Interviewer: The binder covers a helix of the bacterial cell division protein ZapA, together with the neighbouring strands and a loop. It is an antibody Fv, numbered sequentially along each chain.

The target sequence is MTDDGNTVLLTILNKSYRVNCPPEERSALLESARYLDERMYRIQRRGPSLDREHIAVMVALNIANELLKKPSGDGGESPLDEARLVELENKLDRVLADEAPPQD

The starting design is VH: EVQLVESGGGLVQPGRSLRLSCAASGFTLSSSNIHWVRQAPGKGLEWVSGIFSYEDYTDYADSVKGRFTISRDNAKNSLYLQMNSLRAEDTALYYCAKNSDDTTIDPSYKFYWGQGTLVTVSS VL: DIQMTQSPSSLSASVGDRVTITCRASQSVDIVLNWFQHKPGKAPKLLIYGASNLQSGVPSRFSGSGSGTDFTLTISSLQPEDFATYYCQQGGGSGRWTFGQGTKLEIK

Folding the sequences together gives this model.
Amino acid sequence: MTDDGNTVLLTILNKSYRVNCPPEERSALLESARYLDERMYRIQRRGPSLDREHIAVMVALNIANELLKKPSGDGGESPLDEARLVELENKLDRVLADEAPPQD
Amino acid sequence: EVQLVESGGGLVQPGRSLRLSCAASGFTLSSSNIHWVRQAPGKGLEWVSGIFSYEDYTDYADSVKGRFTISRDNAKNSLYLQMNSLRAEDTALYYCAKNSDDTTIDPSYKFYWGQGTLVTVSS
Amino acid sequence: DIQMTQSPSSLSASVGDRVTITCRASQSVDIVLNWFQHKPGKAPKLLIYGASNLQSGVPSRFSGSGSGTDFTLTISSLQPEDFATYYCQQGGGSGRWTFGQGTKLEIK
């Protein structure tokens, strides 16, 4: 990949990330980055010294939960989605109790 | 085009209250993160408070928490700092300030500051 | 919370001198660190953003370097208008800001 104006240097919770992004998609990328940054900051201010990885996983899980709970089209999956949400939250709590959990 | 103009400073006695205003123009206040920063005489810059576009979350420096309240009126495009139980150490030049609301490091990255409003707390 | 410590607190120098000011963060801030110049009666002026990027309109005698916890502002050849107080600052869009205590640069 070339670096000719299709690369954006984002900042999310005090760290920079280089992302390849066509100019026409830049606005949407920046909106997503702000969305993530805001939520990671809120968790950082409320949690006990959680590191960046824990904060990022917690935000990602919340986003996944919101996506999976969307009522449109698939509303019949709500009870199953709630059970899955509880399972994911329990798994996350276990993983976040360990610092740098193993990749599975 | 972005402009920030502070007002409401003055001389007040300890224990009294004062409300600072920051008139904003050239951007939409409701979608922006805005801060108050102060400088006491002979001292450095100190961040005081911020209000953030996500859910209007507010945060405060420990030295002012519980005494100061940041708020905004989006219809008037104005930011406020309500300062209660003022102390001599609150004497400072108060700025409202913002950065460009980007989460990017590129040449569009900017900070905008007002000219400041002076608060003097003295008996 | 992140604390920023500048060194030295003050510095006397002559026109033409090379000056170095350092800033240390209590924990890593990657490259998310800015440098400001502040003169009495004026608003702070951004010099360097993202540790090393020169802001538009700022003379090239100013430069910044560093990442993680240790950062440096350098003025390669002081000019009369450079006598001011300099601050490092950490923080951006969604969080609180933290300033170093400042370095006052005075004429010798």

How far can we trust what follows?

Designer: Every structure and outcome here is a model's prediction, untested by experiment. Each mutant is compared with the parent sequence, the best design so far.

Interviewer: Take VH F52G + VL G95A. Both original residues only graze ZapA Tyr41.

Designer: Predicted binding is unchanged. VL Ala95 rests against Tyr41, while VH Gly52 brushes the target's Glu38. A small gain may offset the lost ring, but we keep the parent.

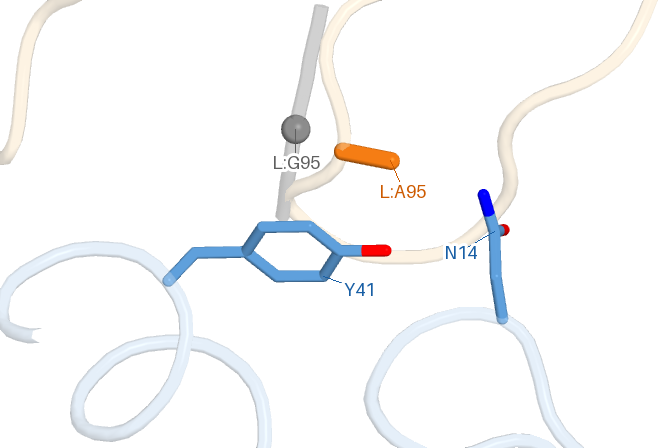
VL G95A is shown near ZapA Asn14 and Tyr41, with the old side chain gray, the new one orange and target residues blue. In every panel, a dashed line is a polar contact in that particular model; the text goes by what most predictions agree on, which may be fewer bonds.

Interviewer: What about VL I31P? The isoleucine lies against ZapA Ser16.

Designer: It is predicted to bind far worse, with no reliable placement on the target. Proline restricts the backbone and may distort CDR-L1 where it meets the strand.

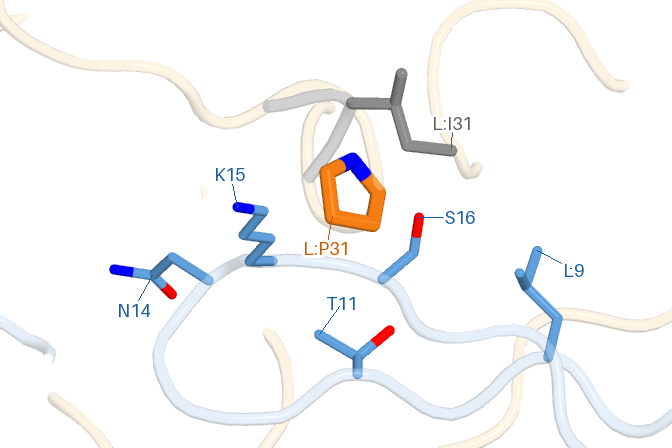
VL I31P is shown with ZapA Thr11, Lys15 and Ser16.

Interviewer: VH Asp59 hydrogen-bonds to ZapA Tyr41 and forms a salt bridge with Arg45. What does D59E do?

Designer: It is expected to reduce affinity sharply, and no dependable complex emerges. The charge is preserved, so the extra carbon probably puts the carboxylate out of position for its two partners.

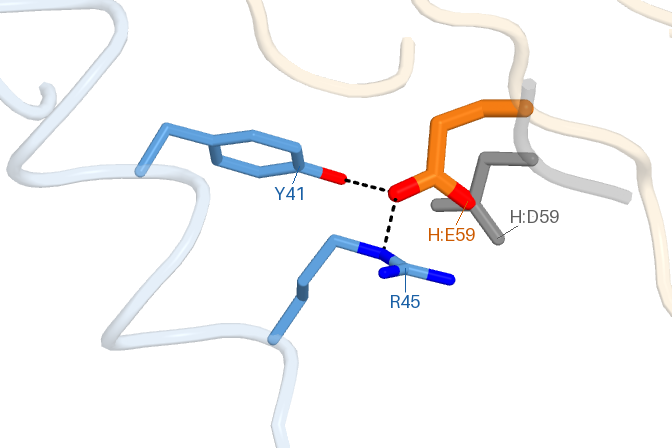
VH D59E is shown beside ZapA Tyr41 and Arg45.

Interviewer: And VH D101E + VL Q90G? The Asp101 backbone hydrogen-bonds to ZapA Arg34, and Gln90 bonds to Asn14.

Designer: This mutant is much less likely to bind, by the model, and its position is uncertain. Glycine cannot replace the glutamine's amide, and glutamate might disturb CDR-H3. Either could be responsible.

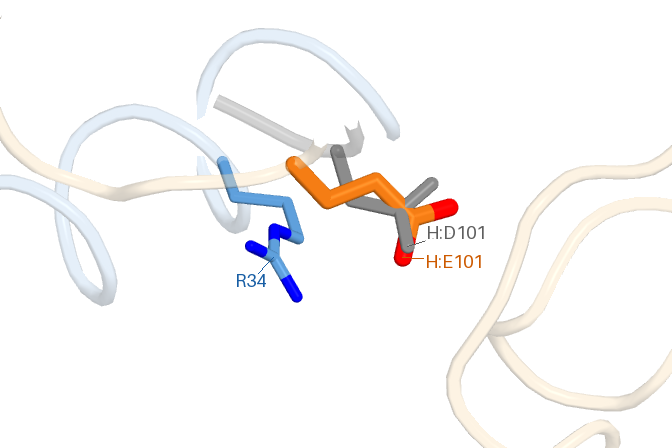
VH D101E is laid onto the parent's pose near ZapA Arg34.

Interviewer: How does VL I31L + G93K fare? Ile31 contacts ZapA Ser16, and Gly93 just brushes Asp37.

Designer: Predicted binding is greatly reduced, without a convincing arrangement. Leucine branches differently and may fit poorly, or lysine may crowd CDR-L3 despite the attractive charge nearby.

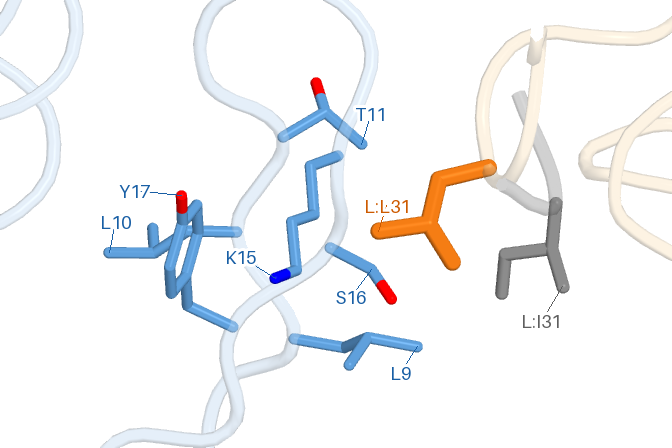
VL I31L is overlaid on the parent's pose beside ZapA Lys15, Ser16 and Tyr17.

Interviewer: Consider VH T104D + VL V32Y. Thr104 hydrogen-bonds to the backbone of ZapA Leu9, and Val32 nestles against Thr11, Asn14 and Lys15.

Designer: The pair is predicted to bind far more weakly, and the model cannot dock it confidently. Tyrosine may be too large for valine's niche, while aspartate lacks threonine's hydrogen-donating hydroxyl. Their effects cannot be separated.

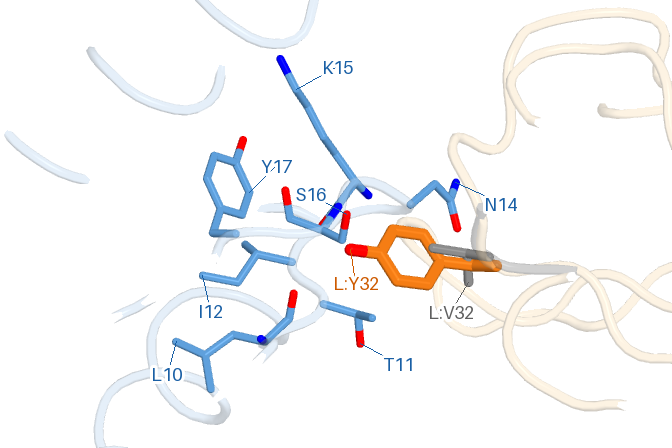
VL V32Y is laid onto the parent's pose among ZapA Thr11, Asn14 and Lys15.

Interviewer: What of VH Y54W + VL S94E? Tyr54 lies across ZapA Glu38, Arg39 and Arg42. Ser94 touches Asp37 and Glu38, with a backbone hydrogen bond to Asp37.

Designer: These mutations are expected to reduce affinity greatly, leaving no trustworthy structure. A glutamate beside two acidic residues suggests repulsion, though the bulkier tryptophan could contribute too.

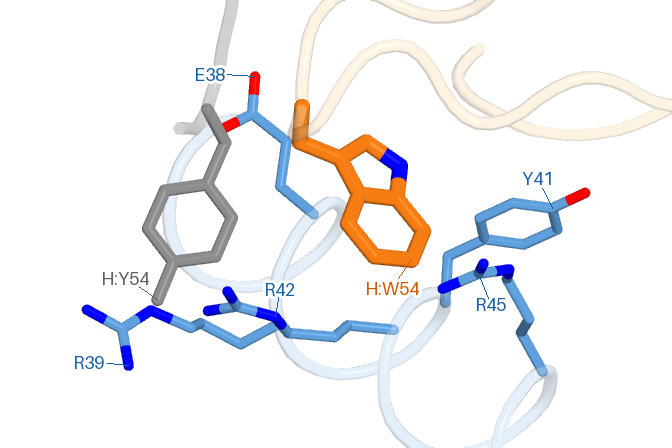
VH Y54W is shown with ZapA Glu38, Arg39 and Arg42.

Interviewer: VL Asp30 leans on ZapA Lys15 and hydrogen-bonds to both the backbone and side chain of Ser16. What happens with D30G?

Designer: It is predicted to bind much worse, with no settled binding mode. Removing the carboxylate likely costs both the grip on Ser16 and a favorable charge near the lysine.

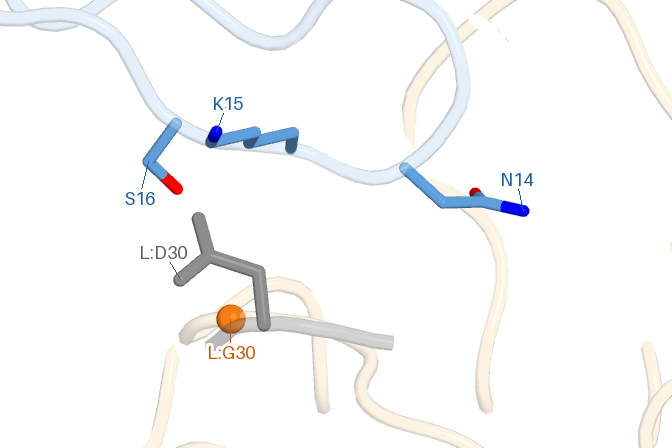
VL D30G is shown beside ZapA Asn14, Lys15 and Ser16.

Interviewer: And VH D59F, at the aspartate that bonds to ZapA Tyr41 and Arg45?

Designer: By the model, it is far less likely to bind, and its placement is unreliable. Phenylalanine can make neither polar bond. Together with D59E, this suggests that both length and charge matter here.

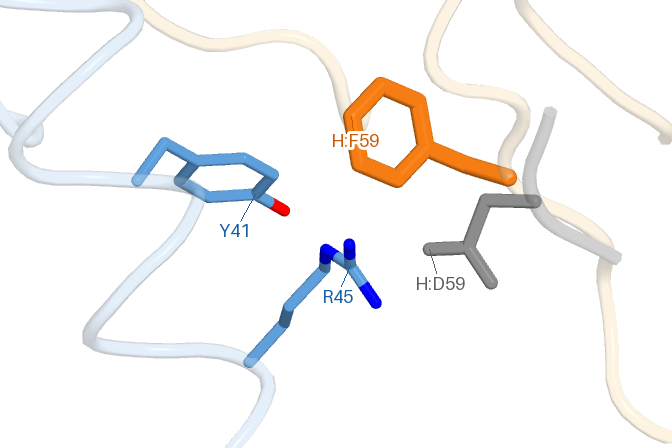
VH D59F is shown with ZapA Tyr41 and Arg45.

Interviewer: VL Gly92 has no consistent contact with the target. What does G92I do?

Designer: It is predicted to bind better, and becomes the parent sequence. Ile92 reaches ZapA Thr11. VH Thr103 adds hydrogen bonds to that threonine while losing contact with Ala33, and VH Phe52 settles against Tyr41. The branched side chain may fill spare room and steady the neighbouring loops.

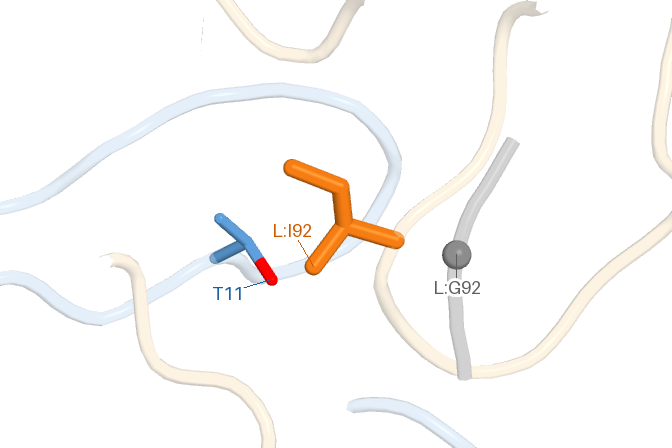
VL G92I is shown next to ZapA Thr11.

Interviewer: How about VH Y54F + VL R96P? Tyr54 covers ZapA Glu38, Arg39 and Arg42, and Arg96 sits near the like-charged Arg45.

Designer: Predicted binding is about the same, so the parent stays. Phe54 retains Glu38 and makes a backbone hydrogen bond to Arg42, while Pro96 meets Tyr41. Any relief from repulsion may be offset by lost packing, including VL Ile92 on Thr11.

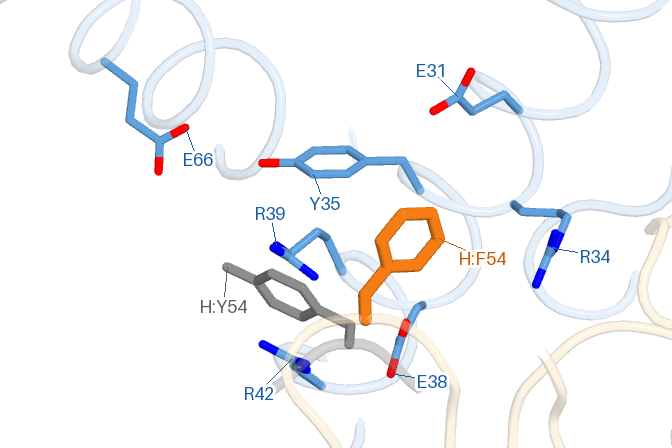
VH Y54F is shown with ZapA Glu38, Arg39 and Arg42.

Interviewer: And VH F52Y + Y54F? Phe52 now rests on ZapA Tyr41, and Tyr54 has the same three partners.

Designer: Again predicted binding is unchanged, and neither mutation is kept. Tyr52 only skims Arg45, whereas Phe54 keeps all three contacts. The hydroxyl at VH position 54 seems dispensable.

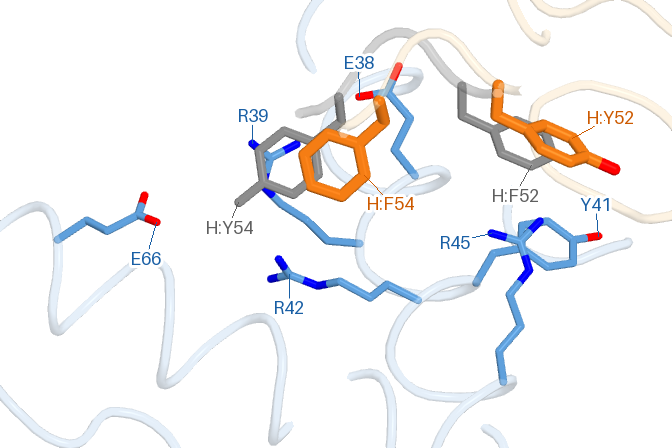
VH F52Y + Y54F is shown near ZapA Glu38, Arg39, Tyr41, Arg42 and Arg45.

Interviewer: Take VH Y57W + T103N. Tyr57 lies against ZapA Tyr41, Arg42 and Arg45. Thr103 hydrogen-bonds to Thr11 and touches Arg34 and Asp37.

Designer: This is expected to enhance affinity, and both mutations enter the parent sequence. Trp57 keeps the same partners with a broader ring, which may suit the aromatic and arginine side chains. Asn103 retains its bonds to the Thr11 backbone and adds one to Asp37. Nearby, VH Tyr54 shifts toward Arg34 and Tyr35, and VH Glu55 gains a salt bridge with Arg39. Neither mutation can take sole credit.

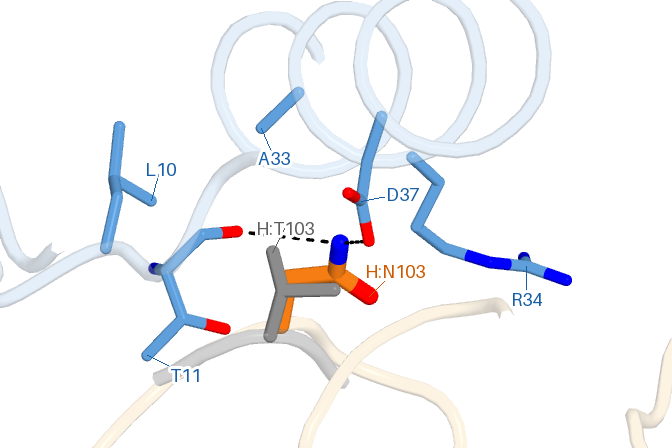
VH T103N is shown with ZapA Thr11, Arg34 and Asp37.

Interviewer: VL Gly95 still only grazes ZapA Tyr41. What about G95Y?

Designer: It is predicted to bind more weakly. The tyrosine hydrogen-bonds to the Arg34 backbone and contacts Asp37, Glu38 and Tyr41. However, VH Asn103 and VL Ser94 lose packing against Asp37, and Ser94 loses its hydrogen bond there. The ring probably displaces useful contacts.

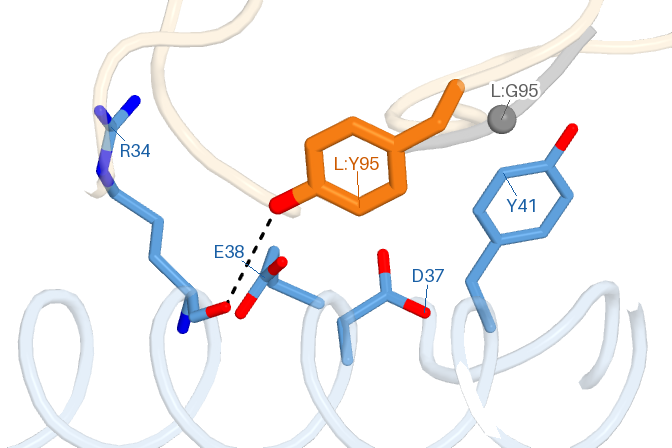
VL G95Y is shown among ZapA Arg34, Asp37, Glu38 and Tyr41.

Interviewer: And VL G95Q, at that same glycine?

Designer: Predicted binding is unchanged, so glycine stays. Gln95 touches ZapA Leu13 and Tyr41 and hydrogen-bonds to Asp37. A flexible side chain seems to fit where the ring intrudes, but the contacts do not explain why it brings no gain.

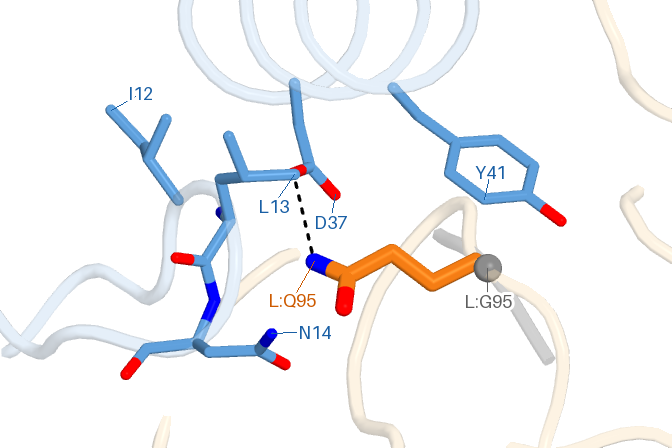
VL G95Q is shown with ZapA Leu13, Asp37 and Tyr41.

Interviewer: What about VL R96N? The arginine's backbone now bonds to ZapA Tyr41, and its charge remains near Arg45.

Designer: It is predicted to bind about as well as the parent, which we retain. Asn96 keeps the backbone bond and nestles against Tyr41. At the target's Arg34, VH Asp102 gains a salt bridge while VH Ser31 loses a hydrogen bond. As with R96P, removing the charge brings no clear benefit, so the repulsion is probably minor.

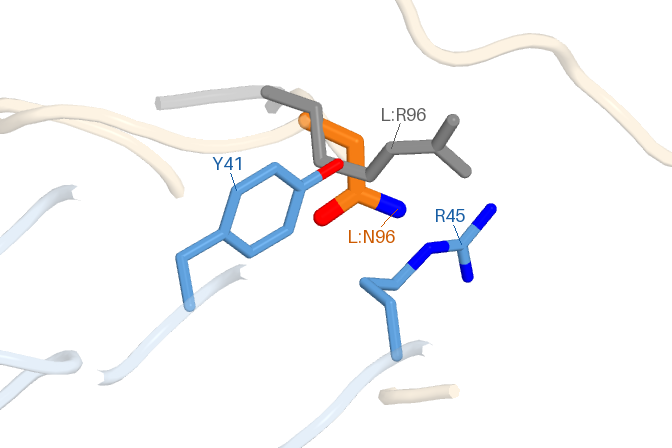
VL R96N is shown beside ZapA Tyr41 and Arg45.

Interviewer: Which design comes out best overall?

Designer: The one carrying VL G92I and VH Y57W + T103N. It is predicted to bind far better than the start, with a confidently modelled interface.

Its sequence is VH: EVQLVESGGGLVQPGRSLRLSCAASGFTLSSSNIHWVRQAPGKGLEWVSGIFSYEDWTDYADSVKGRFTISRDNAKNSLYLQMNSLRAEDTALYYCAKNSDDNTIDPSYKFYWGQGTLVTVSS VL: DIQMTQSPSSLSASVGDRVTITCRASQSVDIVLNWFQHKPGKAPKLLIYGASNLQSGVPSRFSGSGSGTDFTLTISSLQPEDFATYYCQQGIGSGRWTFGQGTKLEIK

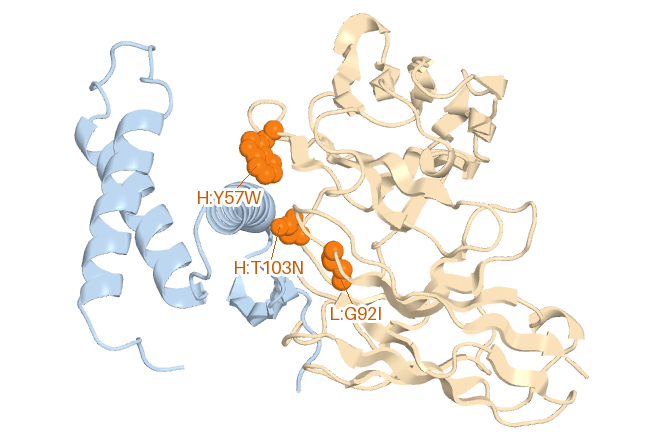
The final complex is shown with ZapA pale blue, the binder pale orange and the side chains that differ from the start as orange spheres.

Interviewer: So what does this target want from a binder?

Designer: On the helix, the predictions favor aspartate at VH 59 for ZapA Tyr41 and Arg45, with aromatic rings at VH 54 and 57 and VH Glu55 facing the arginines. Tryptophan at VH 57 is favored together with asparagine at VH 103, which links the target's Thr11 to Asp37.

Along the strands, they favor keeping backbone pairing through VH 103 and 105, and the close fit of VL Asp30, Ile31 and Val32, with VL Gln90 reaching the target's Asn14. Isoleucine is preferred to glycine at VL 92, perhaps indirectly, since its Thr11 contact does not persist in the final model.

They argue against lengthening or neutralizing VH Asp59, removing the VL Asp30 side chain, or placing proline at VL 31 or tyrosine at VL 95. Bulk at VL 32 and an acid at VL 94 are suspect, though seen only in paired mutations. Extra contacts alone do not ensure better predicted binding, especially when they displace existing ones.